Engineer: The target is the Tubby C-terminal domain-containing protein from Bacillales, and the site is awkward. One target helix shows a greasy, aromatic face (F52, I55, F56, M58, W59), while the loops beside it bring charge and polarity: K49, K85, N86, Y87. A binder has to bury the first without leaving the second unsatisfied.
Target sequence: MKNMINIRNERYDLKSYTYQAPVVKSSTAQIPIVDSENFKIGYVERYYKTVFHRIFDMWVGENKFFTNFRAFNSAGEKVVEAVKKNYTTKRSEYQFSVLHSPNKYLTLIAIQVGIDIINPVYKVSGSNITLAFKKEKLEWVKFYENNQEVGRWKISLKEKFRAHLVIEEAVTIQDPLFYAIAGQMLYFVGD
Starting binder, 65 residues: SISYEEFRAGFFDVAVEYYKYVLDYLIKKGVDVSSVDTNNPHEVVEKQLNRFEDKARGYYREFFG

Here is the predicted structure of the unmutated complex.
């Protein structure tokens, strides 16, 4: 009785998070992310491997060539990292590392597929996991498993670039910081 | 603090990294690269960095001066 269960379960199946995304995309500020009860669950940031990478990106890369992101839990442990792996094409490729257990990370590769530059789709695979990220009109990023939406991420310009993340409880990758970093990645590439 | 020479060396290494990616991309796309020195990326980058020495010193002063 799928439909009767769905009538009542939508609010109980979702977890919500917010953070104040930087107005300036080149910002490396560390930004706290909070849950629906306003408790901090961690931090998100853009980063450069070295200051020389930052200066090069300012000089030659228009602040867009070295685009890496990472997130830390409230204990200060790095739990998610997204590293740009393809610097020479218009389509980005990112390697995601997600903390699975102490000192063990899941590795996933996000590769842009298709030719739609307005609504790009990324196929995300690795560590026996398959996902998709889809950038859609009106500031939404959506996350898919098995062709079903399992979460969404949005920048609210009305709230001065506040980011909103909603994910289903039954998602394969449980850490909400993974989806925050994916949202930041897609927000950045959607110039 | 670091010297200008240390800054230049660190920036040079990043610039060489970038040049190699661009060159590899162009070759994979079948673009004619015969007019570019593909065997000596360090020399190509060194020449460009020498050409833009004043700009490099400006960035050095901004970040380390």
């Amino acid at each position: 009785m799928k439909n009767m269960i769905n009538i009542r379960n939508e609010r109980y199946d979702l977890k919500s998070y917010t953070y104040q995304a930087p107005v300036v995309k080149s910002s490396t500020a560390q930004i706290p992310i909070v849950d629906s009860e306003n408790f901090k669950i961690g931090y998100v940031e853009r980063y450069y491997k070295t200051v020389f990478h930052r200066i090069f990106d300012m000089w030659v890369g228009e602040n867009k060539f070295f685009t890496n992101f990472r997130a830390f839990n409230s204990a200060g442990e790095k739990v998610v990292e997204a590293v740009k792996k393809n610097y020479t094409t218009k389509r980005s490729e990112y390697q995601f590392s997600v903390l699975h257990s102490p000192n063990k990370y899941l590795t996933l590769i996000a590769i842009q597929v298709g030719i739609d530059i307005i609504n790009p789709v990324y196929k995300v695979s690795g560590s026996n996991i398959t996902l998709a990220f889809k950038k859609e009109k009106l500031e939404w990023v959506k996350f898919y498993e098995n062709n079903q939406e399992v979460g969404r991420w949005k920048i609210s310009l009305k709230e001065k670039f506040r980011a909103h993340l909603v994910i289903e409880e039954a998602v394969t990758i449980q850490d909400p910081l993974f989806y925050a970093i994916a949202g930041q990645m897609l927000y950045f590439v959607g110039d | 603090s670091i010297s200008y020479e240390e800054f230049r060396a660190g920036f040079f290494d990043v610039a060489v990294e970038y040049y190699k990616y661009v060159l590899d991309y162009l070759i994979k796309k079948g673009v004619d690269v015969s007019s570019v020195d593909t065997n000596n990326p360090h020399e190509v980058v060194e020449k460009q960095l020498n050409r833009f020495e004043d700009k490099a010193r400006g960035y050095y002063r901004e970040f380390f001066g």

Analyst: In the starting model, the binder lays two helices against that site. Helix 1 runs from F7 through F11, V14 and Y18 to Y25; helix 2 brings L49, F52, Y59, F63 and F64. Nothing here was measured at the bench: structures and effects on binding alike are computed. The starting binder is our first baseline.

Engineer: Begin near the end of helix 2, where the binder's F63 packs on the target's I55 and M58. I'm worried F63I might wreck binding. Should I be?

Analyst: Yes, binding is predicted to worsen, and by a lot. I63 still touches I55 but loses M58. Isoleucine is greasy but smaller and has no ring, so it probably fills this spot less well. The baseline stays as it was.

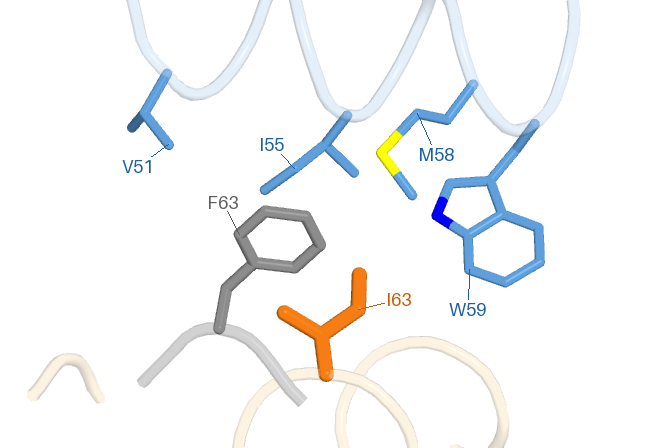
F63I, with the old side chain in gray, the new one in orange and the target's V51, I55, M58 and W59 in blue. Only one of the repeated predictions is pictured each time, with dashes for its possible hydrogen bonds; the text counts only contacts that most of the models share.

Engineer: Now two changes together on helix 2, F52L/F63M. The binder's F52 packs on the target's W59. Can this pair be regarded as beneficial for engagement of the target?

Analyst: No, it is predicted to be strongly detrimental. The model no longer places either new side chain reliably at the interface. Both replacements are hydrophobic but lack an aromatic ring, which may be the cost. The variant can't say which change does more harm, and the baseline stands.

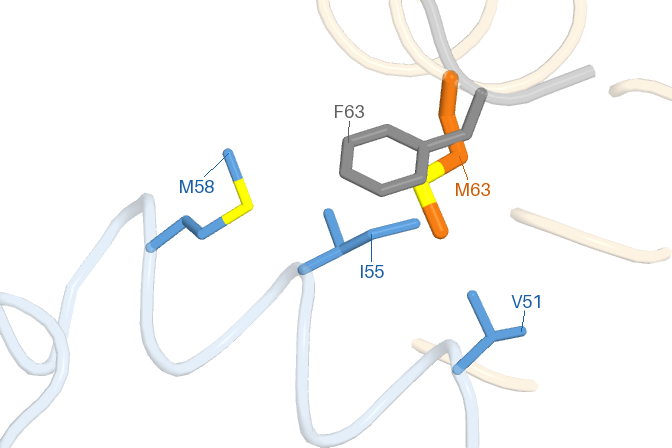
F63M, laid onto the earlier design's pose, near the target's V51, I55 and M58.

Engineer: Next, A56D/F64Q. A56 is a small residue against the target's W59, and F64 packs on V51 and I55. Is binding impaired by the pair?

Analyst: Yes, severely impaired in the prediction, with no trustworthy placement for D56 or Q64. Together they put a charge and a polar amide where the binder had been hydrophobic, a likely mismatch with this greasy surface. Their separate shares are unknown. The baseline is unchanged.

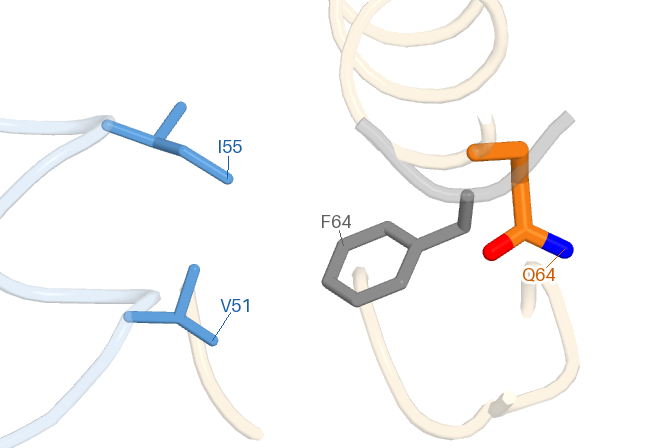
F64Q, laid onto the earlier design's pose, near the target's V51 and I55.

Engineer: What about a larger aromatic at 52? Does F52W reduce the binder's affinity for the target?

Analyst: Yes, predicted affinity seems to decrease, though less drastically than in the earlier variants. W52 still packs on the target's W59, but the binder's neighboring L49 loses its own contact with W59. The bulkier tryptophan may be crowding its neighbor. F52 stays.

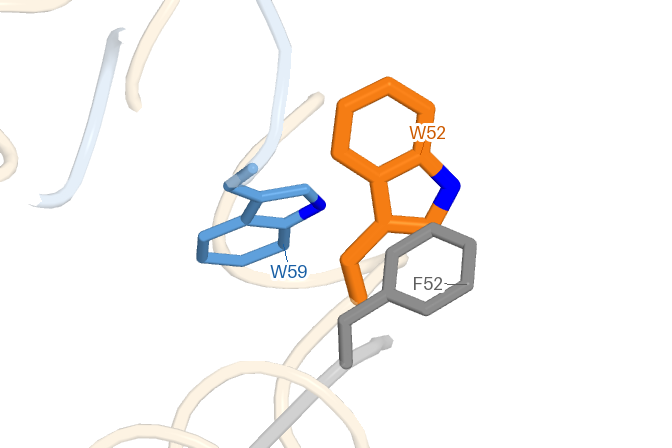
F52W beside the target's W59.

Engineer: Over to helix 1, with G10A/Y21N. G10 sits close to the target's F52 with hardly any contact, and Y21 packs on Y87. Is the pair likely to strengthen binding?

Analyst: Yes, likely, according to the prediction. A10 now packs on F52. N21 keeps contact with Y87, and its side chain hydrogen-bonds to the backbone of K85 and Y87. The binder's E17 also gains a salt bridge with K49 and a hydrogen bond to Y87. A small methyl and a compact amide plausibly suit their surroundings, but the gain belongs to the pair. Both changes are carried forward in the new baseline.

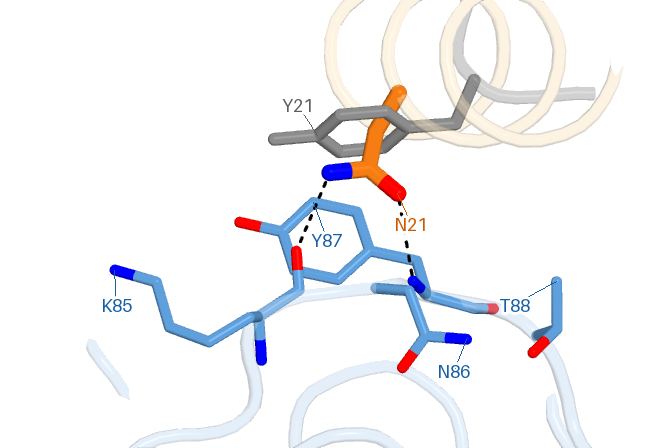
Y21N, near the target's K85, N86, Y87 and T88.

Engineer: Y4, early in helix 1, has no steady contact with the target. I'm worried Y4F might wreck binding. Should I be?

Analyst: No, it is predicted to enhance it. The contacts don't explain why: F4 doesn't touch the target steadily either, and two contacts elsewhere disappear, Y18 with F66 and V22 with Y87. Removing a hydroxyl makes the residue less polar, but how that helps is unclear. F4 joins the baseline.

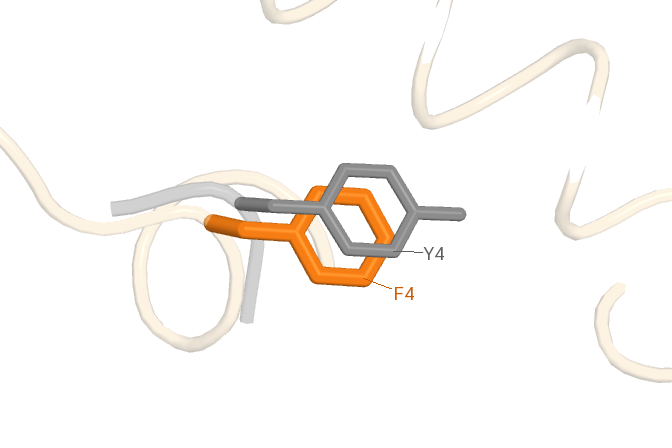
Y4F, with no target residue close enough to be drawn.

Engineer: D13E/N21K, then. D13 has no steady target contact, while N21 holds the backbone of K85 and Y87. Can this be regarded as beneficial for engagement of the target?

Analyst: No, it is detrimental, with a large predicted loss. K21 still packs on Y87 but no longer makes those hydrogen bonds, and Y25 loses N86. A long, positively charged side chain near the target's K85 is a plausible problem. E13 gains no contact, though the test doesn't separate the two changes. N21 and D13 remain.

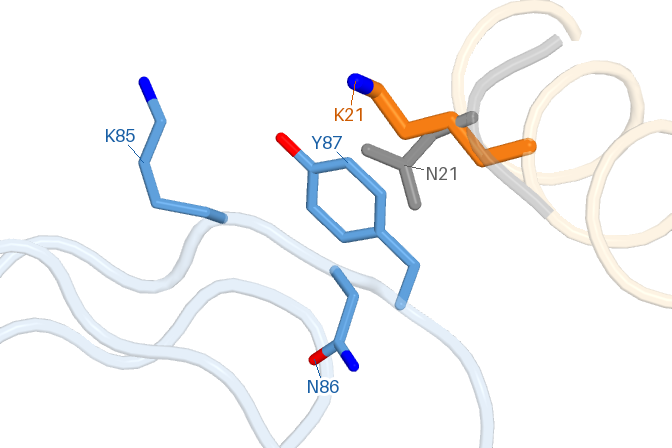
N21K, near the target's K85, N86 and Y87.

Engineer: Then reverse the charge. Is binding impaired by N21E?

Analyst: Yes, heavily impaired in the prediction. E21 packs on Y87 but, like lysine, loses the hydrogen bonds to the K85 and Y87 backbone. Being opposite in charge to K85 doesn't rescue it, so the lost hydrogen bonds look like the likelier reason. The baseline keeps N21.

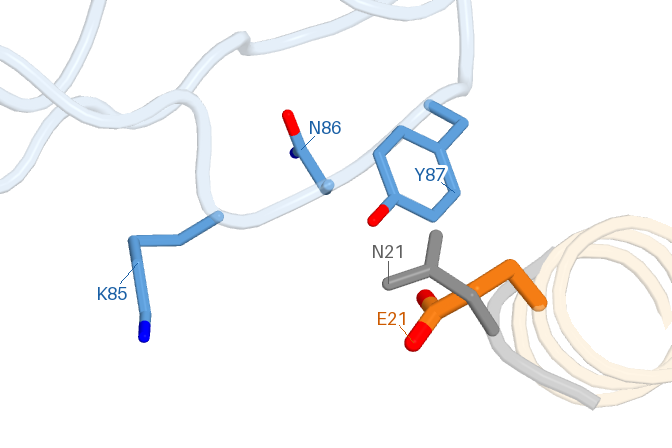
N21E, near the target's K85, N86 and Y87.

Engineer: Back to F63, still packed on I55 and M58. Does F63D reduce the binder's affinity for the target?

Analyst: Yes, predicted affinity seems to decrease greatly, and the model can't place D63 with confidence. A short, charged side chain is presumably a poor substitute for a ring among hydrophobic residues. F63 stays in the baseline.

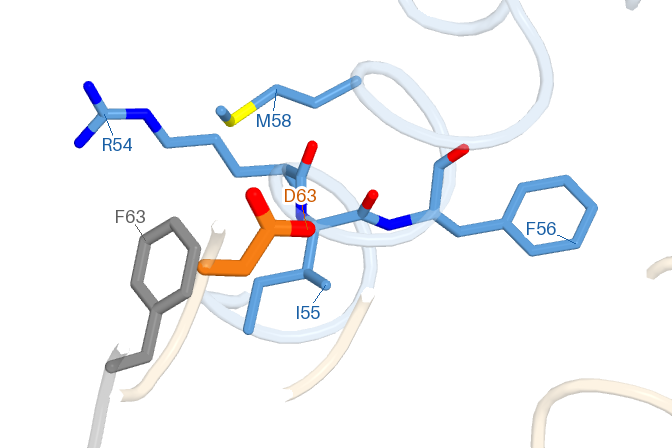
F63D, laid onto the earlier design's pose, near the target's R54, I55, F56 and M58.

Engineer: F11, in the middle of helix 1, packs on the target's I55, F56 and W59. Is F11L likely to strengthen binding?

Analyst: Yes, likely, in the prediction. L11 gives up I55 but keeps F56 and W59. Leucine is smaller and still hydrophobic, so it may fit better between those two aromatics. L11 is carried forward.

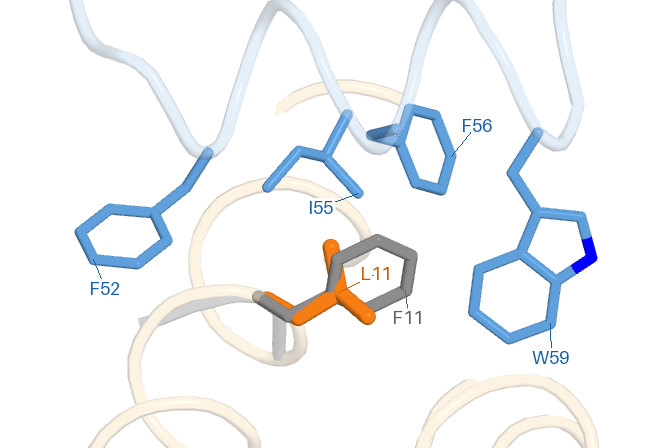
F11L, near the target's F52, I55, F56 and W59.

Engineer: A15P/Y25K next. A15 packs on the target's F56, and Y25 on N86 and T88. I'm worried this might wreck binding. Should I be?

Analyst: Yes, binding is predicted to worsen dramatically, with neither new residue placed reliably. Proline tends to disrupt the middle of a helix, which is a likely cause, but K25 also replaces an aromatic ring with a charge. The pair leaves their shares unresolved. The baseline holds.

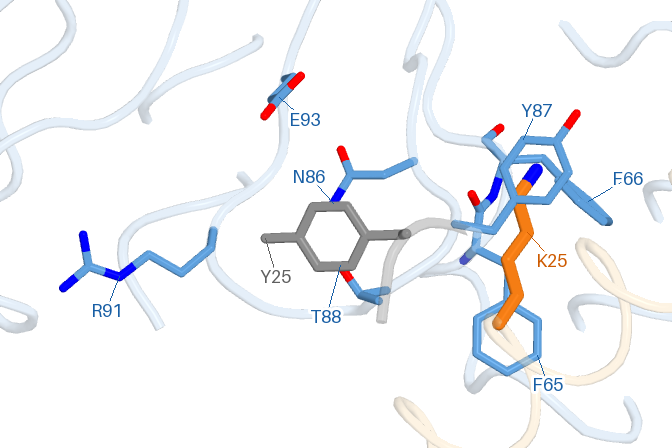
Y25K, laid onto the earlier design's pose, near the target's F65, F66, N86, Y87, T88, R91 and E93.

Engineer: V22I/F63I brings isoleucine back at 63 and adds it at 22, where valine packs on Y87. Can it be regarded as beneficial for engagement of the target?

Analyst: No, it is predicted to be highly detrimental, and neither isoleucine settles into a dependable position. F63I alone was already predicted to be very costly in the starting design, so losing the ring probably matters again. V22I evidently doesn't compensate, but its own effect stays unknown. V22 and F63 remain.

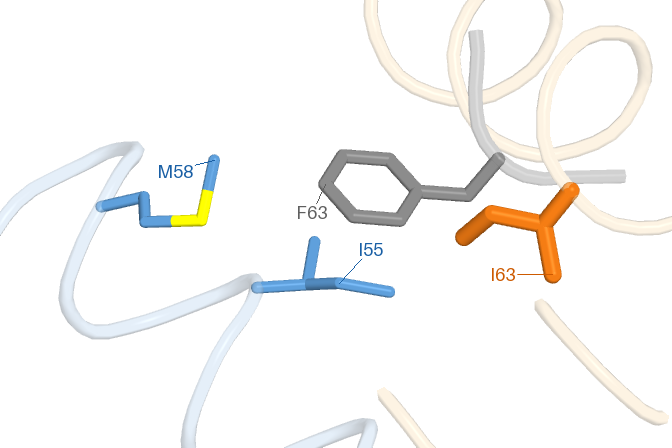
F63I, near the target's I55 and M58.

Engineer: Y18 on helix 1 packs on the target's F56, F65 and Y87. Is binding impaired by Y18F?

Analyst: No, it's preserved, as far as the prediction can tell. F18 keeps all three contacts and adds F66, while N21 loses its packing on N86. The ring seems to do most of the work here, with the hydroxyl adding little. With no clear gain, the baseline keeps Y18.

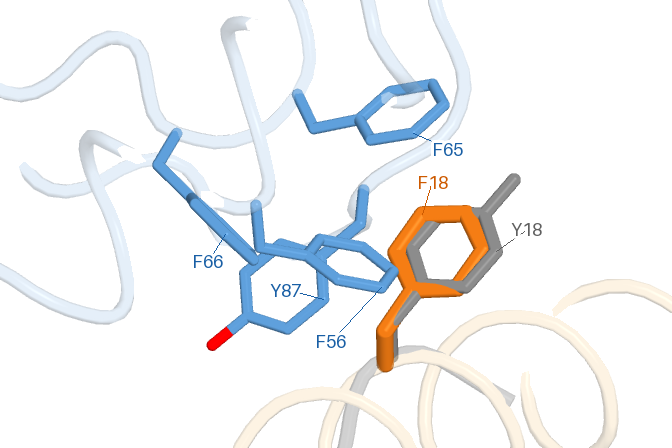
Y18F, near the target's F56, F65, F66 and Y87.

Engineer: And without the ring? Does A15P/Y18N reduce the binder's affinity for the target?

Analyst: Yes, predicted affinity seems to fall sharply, and the model is unsure where both new residues go. N18 is smaller and polar where an aromatic had packed, but P15 may again disturb the helix. The loss can't be divided between them. Neither change is kept.

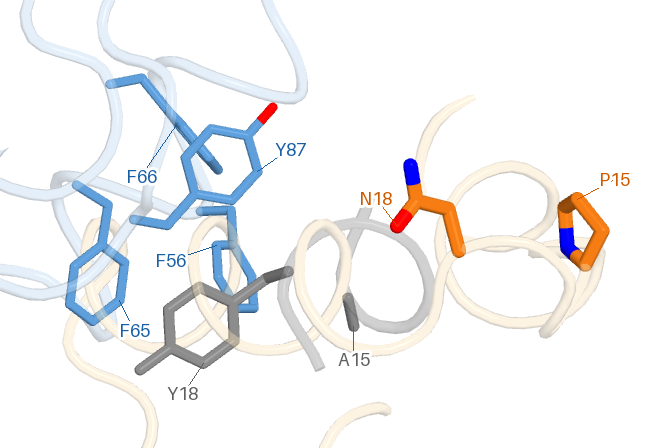
A15P/Y18N, laid onto the earlier design's pose, near the target's F56, F65, F66 and Y87.

Engineer: E17 forms a salt bridge with the target's K49 and hydrogen bonds to H53 and Y87. Is E17K likely to strengthen binding?

Analyst: No, it probably weakens it, and the predicted loss is large. K17 has no reliable placement. The change swaps an attraction to K49 for a likely repulsion between two positive charges. E17 stays.

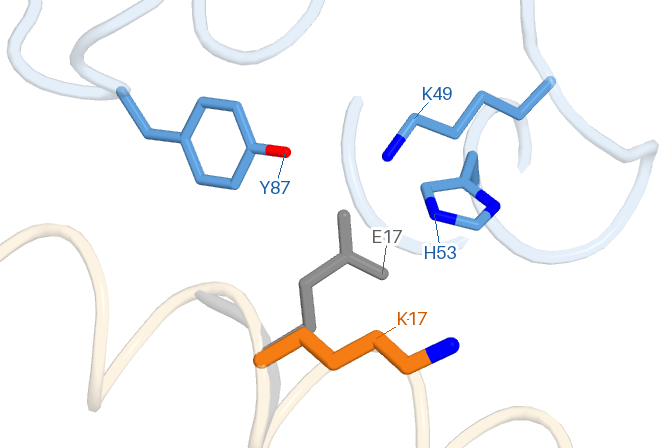
E17K, laid onto the earlier design's pose, near the target's K49, H53 and Y87.

Engineer: A10 packs on the target's F52. I'm worried A10F might wreck binding. Should I be?

Analyst: Yes, binding is predicted to worsen by a wide margin, with no settled position for F10. Phenylalanine is hydrophobic too, so bulk is the likelier trouble: there may be no room for a ring. The baseline retains A10.

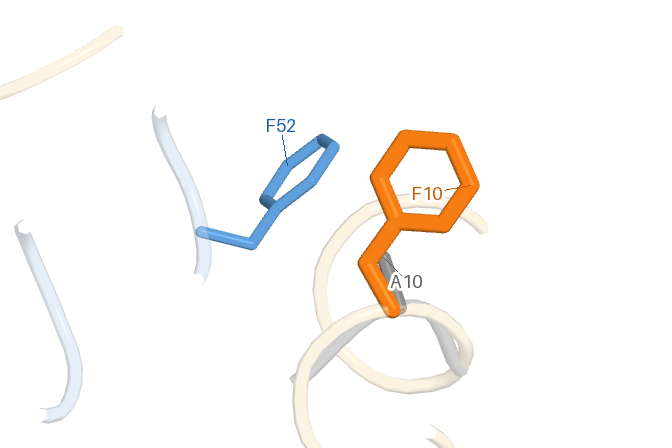
A10F, laid onto the earlier design's pose, near the target's F52.

Engineer: Return to E17, this time without a positive charge. Can E17T be regarded as beneficial for engagement of the target?

Analyst: No, it is detrimental, again with a large predicted loss and no firm placement. Threonine can hydrogen-bond, but it is shorter and uncharged, so it can't replace the salt bridge with K49. E17 remains in the baseline.

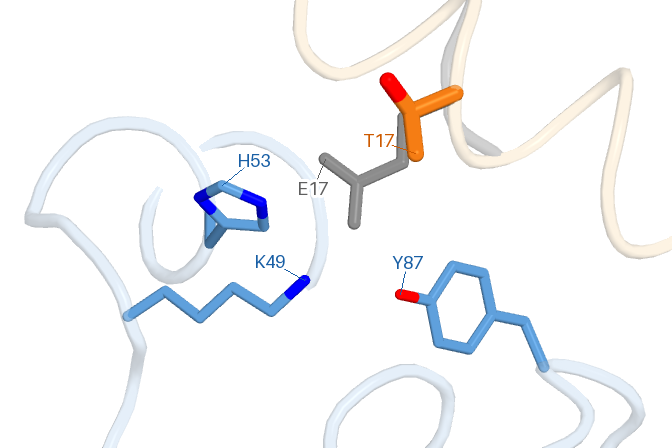
E17T, laid onto the earlier design's pose, near the target's K49, H53 and Y87.

Engineer: Last, N21A strips the side chain at 21 back to a methyl. Is binding impaired by it?

Analyst: Yes, greatly impaired in the prediction. A21 still packs on Y87, but the hydrogen bonds to the K85 and Y87 backbone go, and so does E17's salt bridge with K49. Contact with Y87 alone apparently isn't enough; the amide seems to matter.

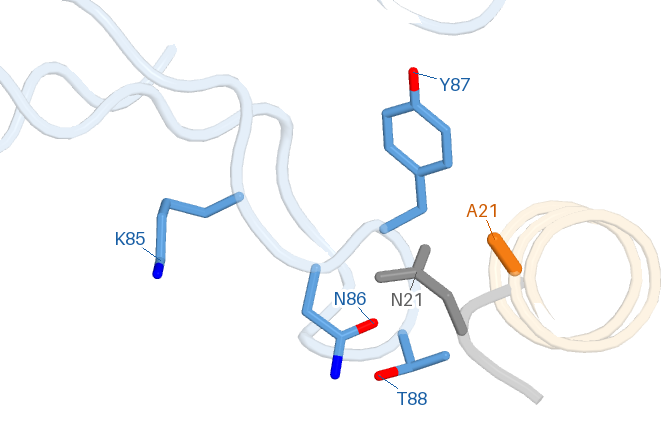
N21A, near the target's K85, N86, Y87 and T88.

Engineer: So which design finishes best?

Analyst: The baseline carrying Y4F, G10A, F11L and Y21N, predicted to bind far better than the starting binder.
Final binder: SISFEEFRAALFDVAVEYYKNVLDYLIKKGVDVSSVDTNNPHEVVEKQLNRFEDKARGYYREFFG

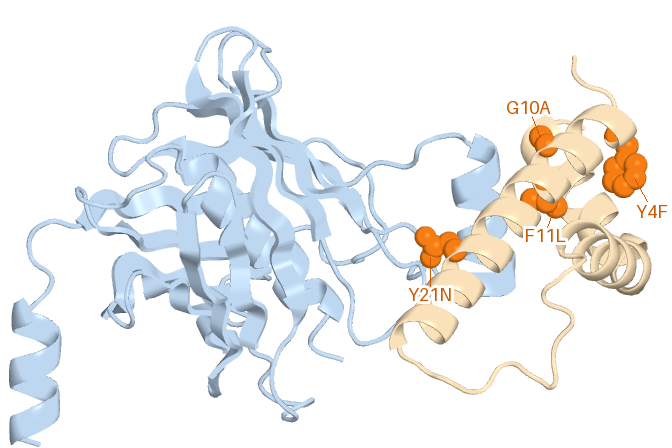
The whole final complex, with the target in pale blue, the binder in pale orange and the side chains that differ from the start as orange spheres.

Engineer: What does this target want from a binder, then?

Analyst: The predictions favor a hydrophobic face with a polar edge. On helix 2, keep phenylalanine at 63, against I55 and M58: isoleucine and aspartate each lose heavily there. Phenylalanine is also preferred to tryptophan at 52, against W59. On helix 1, leucine suits 11, between F56 and W59, and position 18 accepts tyrosine or phenylalanine against F56, F65 and Y87.

Position 10 favors something small beside F52; alanine works in the best design, and phenylalanine looks too big. At the polar edge, keep glutamate at 17 for K49, H53 and Y87, and asparagine at 21 for the backbone of K85 and Y87. Lysine, threonine, glutamate or alanine in the wrong one of those places forfeits such contacts.

Some advice stays tentative. Proline at 15, and polar or charged residues at 56 and 64, are best avoided, but they were only tried in losing pairs. Phenylalanine at 4 is favored without a contact to explain it. And all of this describes predicted binding; whether the final design really binds is unknown.